# Designing a nanobody against a TfoX N-terminal domain

The target is a TfoX N-terminal domain-containing protein from Planctomycetaceae.

Target sequence: MPYSQSLAGRTRDLLAGRRDIEEKRMFGGIVFLLNGNMLVGIWKDSIIARLGAEEAEAALQEPDVGPFDITGKPMKNWVLVGPDGVDTDEQLRSWIDRAERFVWTLPAK

Starting nanobody, numbered sequentially: QVQLQESGGGLVQAGGSLRLSCAASGSIDSSSSMGWYRQAPGKQREFVAISTPSGTSYAGSVKGRFTISRDNAKNTVYLQMNSLEPEDTAVYYCNVWQSRQDYWGQGTQVTVSA

Predicted starting complex, target first:
């Protein structure tokens, strides 16, 4: 499945110069890792963001946010944010920052 | 460096209202998350509300009763608390997440009497 190269490029640019960020191809898309932990990814035209359970549940109230469900079960710590929810770089940066808040607390791998 | 100062806490009867304010000093990015957390005696600090460029979100226990708003020109975030219940009694903390750091205010006490 193709993923949005534009969204991947925007995300890469916002994370540019970060020595603790690694980019990998996974699941037919692109995933960015912070200290070895999955942070955000590009899934089709959308961002997946690892927010942790509490913040993910709350984020489902926001426009363009839905559960991330690639196995038939929602992934508790993750949300899927559609293209309108990341239309501006300000919005995209905000989702990256929110994911980083959770992922930063995880042990490095 | 960001410094946060809460105000507006106090004692109120159940069913009443309070409005909390949090003024931020320093440089606040428009992409930053600003929000409110609370800590009741003997409990862990818990999420209450957050304001981001994408919108607002609330903890289930306060949804429909509390409203967060943000004035970027004044670097200030507000929490309007309506229909207060004794279970809302806590120290309320303003929070900014920016540049890989959590910034916290000193907290303001909210006490809701039966």

Every structure and binding outcome here is computed, and none comes from measurement.

## CDR3 and the target's charged residues

Problem: What happens when the binder's arginine 100, in CDR3, is mutated to glycine?

Solution: The modelled interface deteriorates sharply. Arg100 forms salt bridges with the target's Asp20 and Glu100 and rests against Trp104, despite the like charge of nearby Arg18. Glycine offers neither charge nor bulk, and the variant finds no reliable pose.

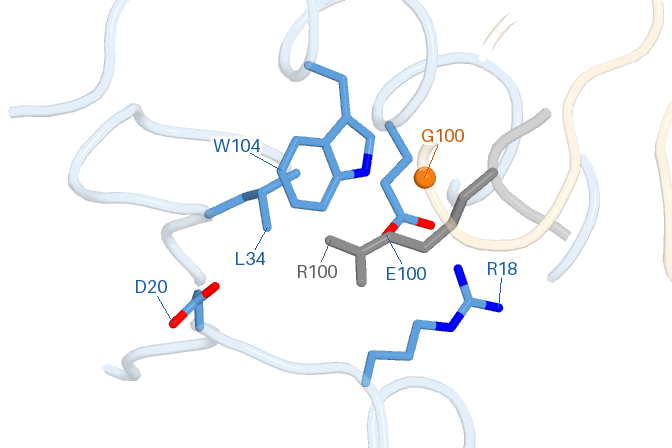
Arginine 100 to glycine near target Arg18, Asp20, Glu100 and Trp104, with the old side chain gray, the new orange and target residues blue. Dashes in these pictures mark polar contacts in a single prediction; the text counts only contacts that most of the models share.

## CDR1 and CDR2 along a target helix

Problem: How does the starting design fare with serine 31 to asparagine in CDR1 and threonine 52 to valine in CDR2?

Solution: It is predicted to bind far more weakly, with no dependable placement. Ser31 lies against the target's Arg93, and Thr52 hydrogen-bonds to Arg98. Valine keeps threonine's shape without its hydroxyl, a plausible cost, though either mutation could be responsible.

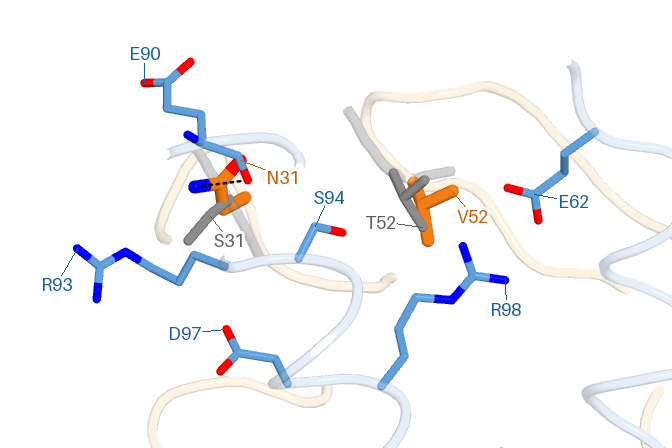
Serine 31 to asparagine and threonine 52 to valine, near target Arg93 and Arg98.

Problem: What about serine 33 to threonine in CDR1 with proline 53 to alanine in CDR2?

Solution: This pair scores above the start and becomes the current lead. Position 33 only grazes the target either way. Pro53 leans on the target's Glu90, Gln91 and Ser94, whereas alanine keeps just Glu90. The binder's Ser54 trades its hydrogen bond to Trp95 for bonds to Glu62 and Arg98. Removing proline may let the loop resettle, but neither mutation is tested alone.

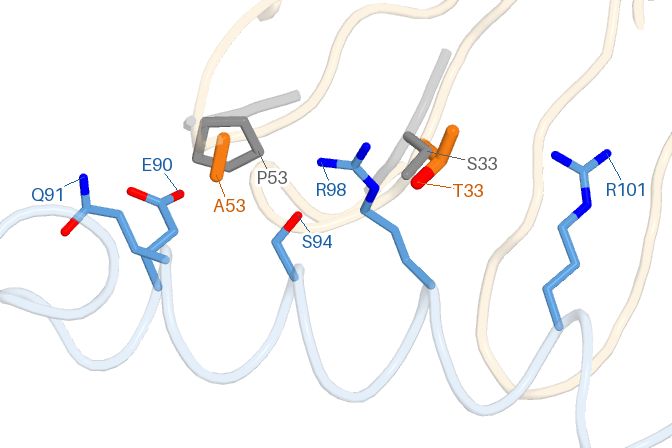
Serine 33 to threonine and proline 53 to alanine, near target Glu90, Gln91, Ser94 and Arg98.

Problem: Next come serine 31 to asparagine and alanine 53 to serine. How do they compare?

Solution: They score far below the current lead. Both put new polar groups at packing sites, against the target's Arg93 and Glu90 respectively. With no trustworthy pose, the cause remains unclear.

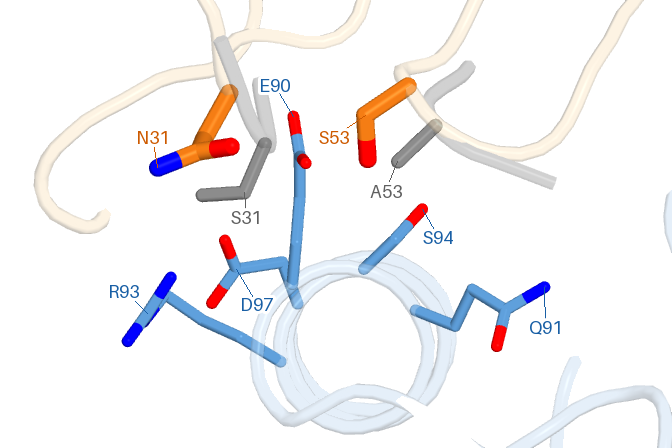
Serine 31 to asparagine and alanine 53 to serine, near target Glu90 and Arg93.

Problem: What follows from serine 31 to glycine with threonine 52 to isoleucine?

Solution: A much weaker binder is expected, and its position is uncertain. Glycine removes the side chain that meets the target's Arg93, while isoleucine lacks the hydroxyl that bonds to Arg98. Either loss could matter.

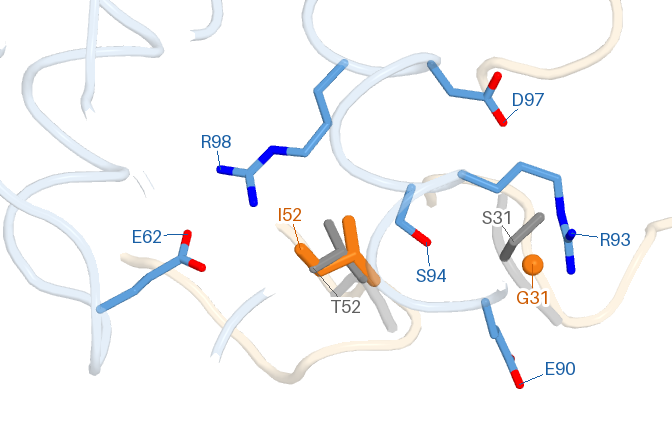
Serine 31 to glycine and threonine 52 to isoleucine, near target Arg93 and Arg98.

## Contacts across the three loops

Problem: How does threonine 52 to serine behave alongside arginine 100 to glycine?

Solution: The combination is predicted to be very damaging, leaving no convincing pose. Serine retains a hydroxyl for the target's Arg98, but glycine again removes the salt bridges to Asp20 and Glu100. Given the first step, Gly100 may be explanation enough.

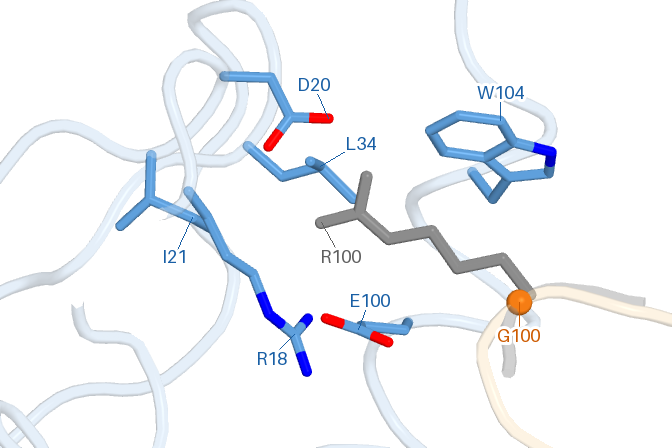
Arginine 100 to glycine, overlaid on the earlier pose near target Asp20, Glu100 and Trp104.

Problem: What do serine 57 to isoleucine in CDR2 and asparagine 95 to valine in CDR3 do?

Solution: Predicted binding falls steeply, and the variant cannot be placed with confidence. Ser57 hydrogen-bonds to the target's Glu62 and the backbone of Ala58, and Asn95 to Arg101. Hydrocarbon side chains cannot make these bonds.

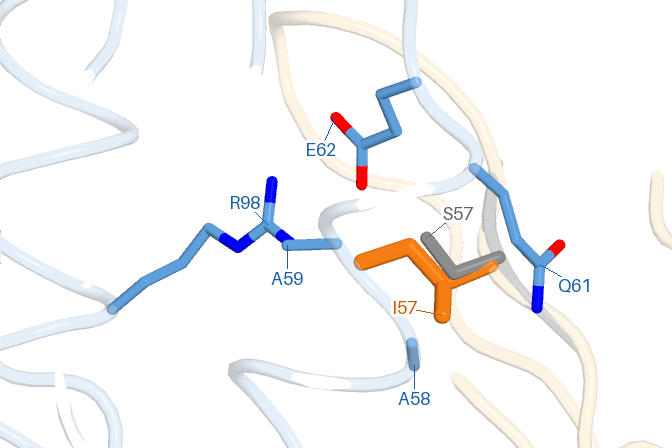
Serine 57 to isoleucine, overlaid on the earlier pose near target Ala58 and Glu62.

Problem: What is the effect of serine 31 to isoleucine alone?

Solution: The modelled interface improves greatly, making this the current lead. Where serine met the target's Arg93, isoleucine packs against Glu90 and Asp97, probably using its larger nonpolar surface to cover more of the helix. The binder's Thr52 and Ser54 gain hydrogen bonds to Ser94. Some contacts go: Ser54 releases Glu62, Ser57 releases the Ala58 backbone, and Trp97 stops packing against Asp97.

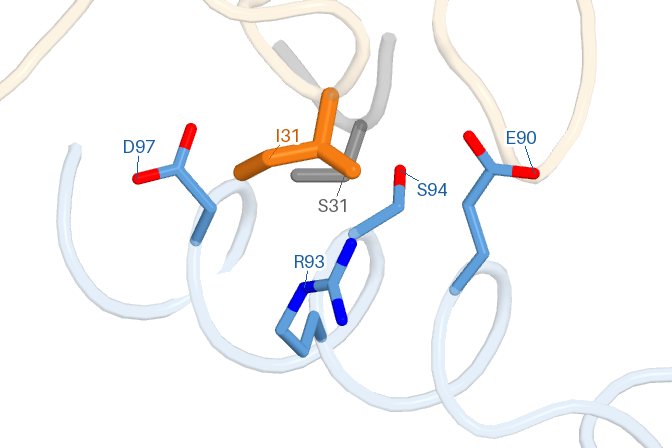
Serine 31 to isoleucine, near target Glu90, Arg93, Ser94 and Asp97.

Problem: How does this design respond to arginine 100 to phenylalanine?

Solution: It is expected to be a far weaker binder, with no settled pose. A ring could still lie against the target's Trp104 but cannot pair with Asp20 or Glu100. Taken with the glycine result, this suggests that bulk cannot replace the charge.

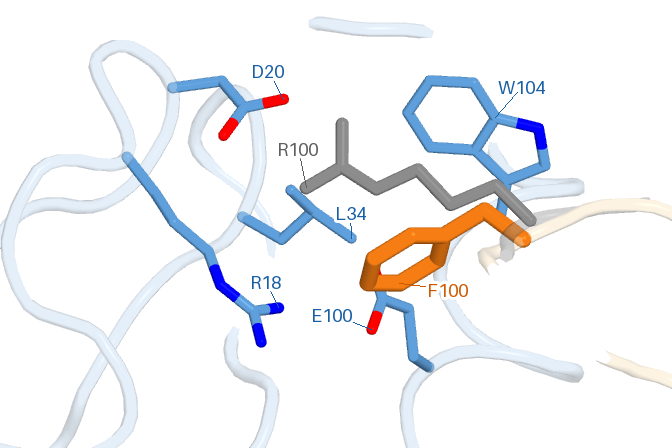
Arginine 100 to phenylalanine, overlaid on the earlier pose near target Asp20, Glu100 and Trp104.

Problem: What comes of serine 32 to leucine in CDR1 with alanine 53 to leucine?

Solution: The pair scores well below the current lead. Ser32 only brushes the target's Asp97, and Leu32 reaches Arg93. However, Leu53 loses alanine's close fit with Glu90, and the binder's Ile31 comes off Asp97. The added bulk may disturb how the loops sit.

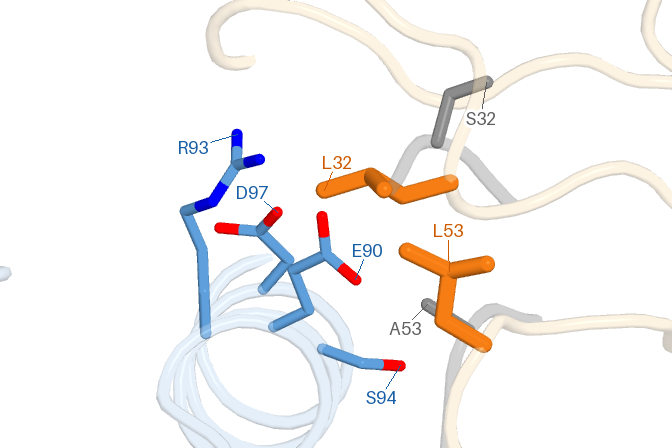
Serine 32 to leucine and alanine 53 to leucine, near target Glu90, Arg93 and Asp97.

Problem: In CDR3, what does tryptophan 97 to lysine do?

Solution: The modelled interface deteriorates badly, and no credible pose emerges. Trp97 hydrogen-bonds to the target's Asp97 and lies against Glu100, Arg101 and Trp104. Lysine could complement the acids, but probably cannot replace that broad ring.

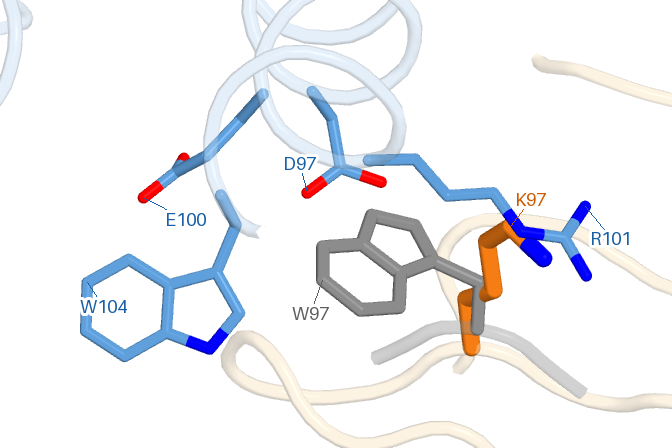
Tryptophan 97 to lysine, overlaid on the earlier pose near target Asp97, Glu100, Arg101 and Trp104.

Problem: How do serine 32 to methionine and serine 57 to alanine fare together?

Solution: Much weaker binding is predicted. Met32 finds no lasting partner. Ala57 still touches the target's Ala58 but lacks serine's hydrogen bonds to Glu62 and Arg98. The binder's Trp97 regains packing on Asp97, while Ile31 loses it and Ser54 lets go of Ser94.

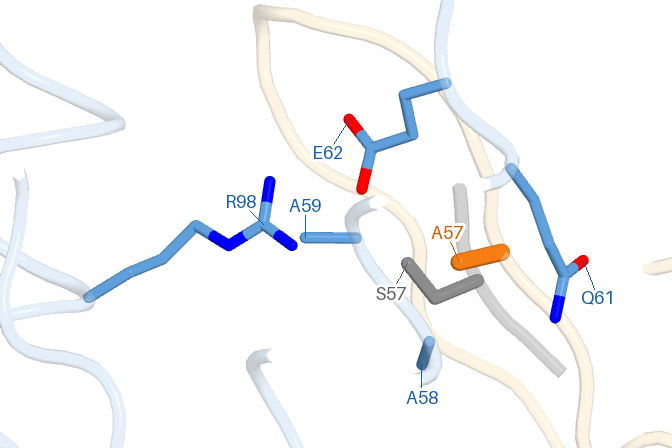
Serine 57 to alanine, near target Ala58, Glu62 and Arg98.

## CDR2 between target helices

Problem: What happens with serine 54 to glycine?

Solution: This mutation is predicted to be highly damaging. Ser54 nestles against the target's Gln91 and Trp95 and hydrogen-bonds to Ser94 and Arg98, whereas glycine hardly reaches the surface. The binder's Thr52 also loses Ser94, and Ala53 loses Glu90, suggesting that Ser54 steadies the loop.

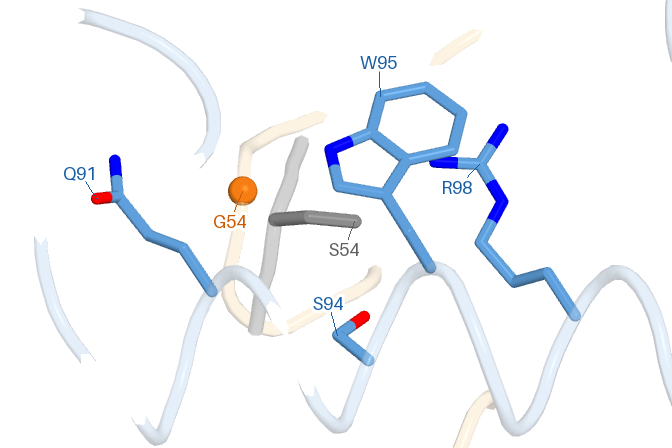
Serine 54 to glycine, near target Gln91, Ser94, Trp95 and Arg98.

Problem: And isoleucine 50 to leucine with serine 54 to arginine?

Solution: The variant scores far below the current lead and has no reliable placement. Ile50 only skims the target's Glu55, Arg98 and Arg101. Arginine may crowd serine's snug site and repel Arg98, though leucine could also contribute.

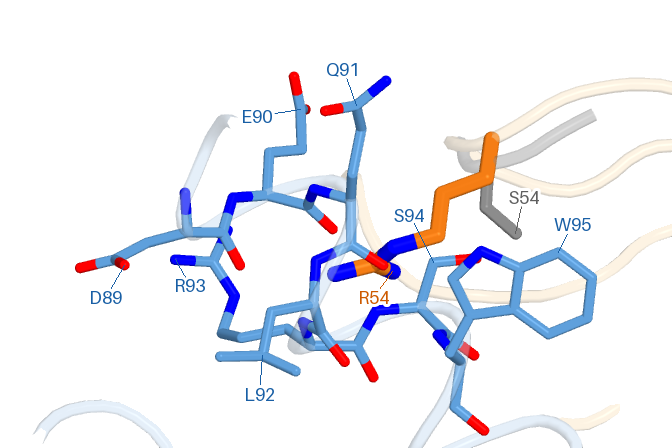
Serine 54 to arginine, overlaid on the earlier pose near target Gln91, Ser94 and Trp95.

Problem: What is the result of serine 57 to threonine?

Solution: A much weaker binder is expected. Threonine keeps the contact with the target's Ala58 and the bond to Glu62, against which it now also packs, but loses Arg98. The binder's Thr52 loses its bonds to Ser94 and Arg98, and Ile31 leaves Asp97. The extra methyl group may shift the whole fit.

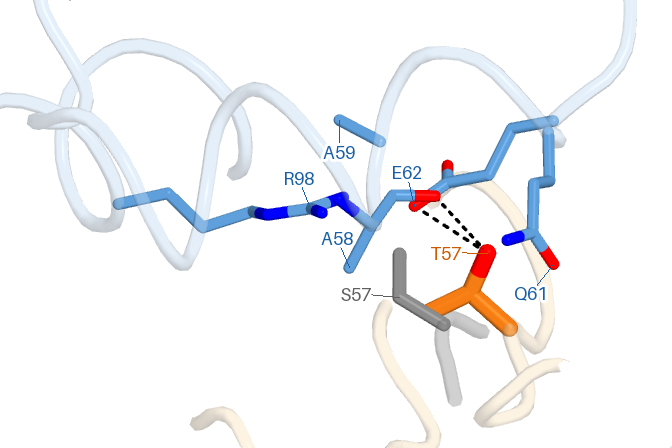
Serine 57 to threonine, near target Ala58, Glu62 and Arg98.

Problem: What about serine 57 to tyrosine with tyrosine 58 to valine?

Solution: The modelled interface deteriorates severely, leaving the pose uncertain. Tyrosine may be too large for serine's place beside the target's Glu62 and Arg98. The binder's Tyr58 bonds to Gln61 through its backbone, which valine could also do, but the mutations' effects cannot be separated.

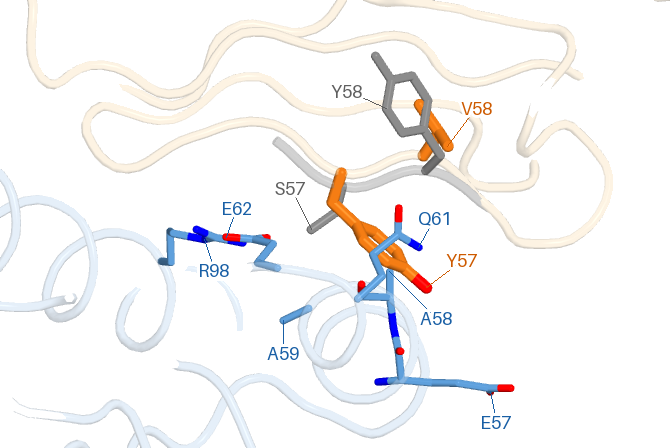
Serine 57 to tyrosine and tyrosine 58 to valine, overlaid on the earlier pose near target Gln61, Glu62 and Arg98.

## The whole interface

The best design carries serine 31 to isoleucine, serine 33 to threonine and proline 53 to alanine. It is predicted to bind far more tightly than the start, with moderate confidence in the modelled interface.

Final sequence: QVQLQESGGGLVQAGGSLRLSCAASGSIDSISTMGWYRQAPGKQREFVAISTASGTSYAGSVKGRFTISRDNAKNTVYLQMNSLEPEDTAVYYCNVWQSRQDYWGQGTQVTVSA

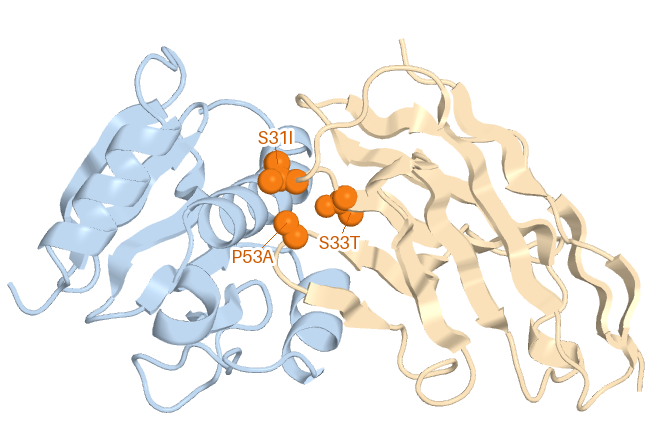
The final complex, with the target pale blue, the binder pale orange and the changed side chains as orange spheres.

The predictions favor isoleucine at binder position 31, against the target's Glu90 and Asp97. In CDR2 they favor small hydroxyl-bearing residues, Thr52, Ser54 and Ser57, around the target's Ser94, Arg98 and Glu62, with Ala53 and Thr33 supported only as a pair. In CDR3 they favor the broad ring of Trp97 and the positive charge of Arg100. The binder's Tyr37, Asn95 and Asp102 engage the target's Arg101, and Phe47 covers Glu54 and Ala58, though none is tested alone.

The predictions argue against removing the charge at 100, the ring at 97 or the hydroxyl at 54, and against enlarging Ser57 even slightly. On less direct evidence from paired mutations, they also discourage nonpolar residues at 52 and extra bulk at 32, 53 or 54.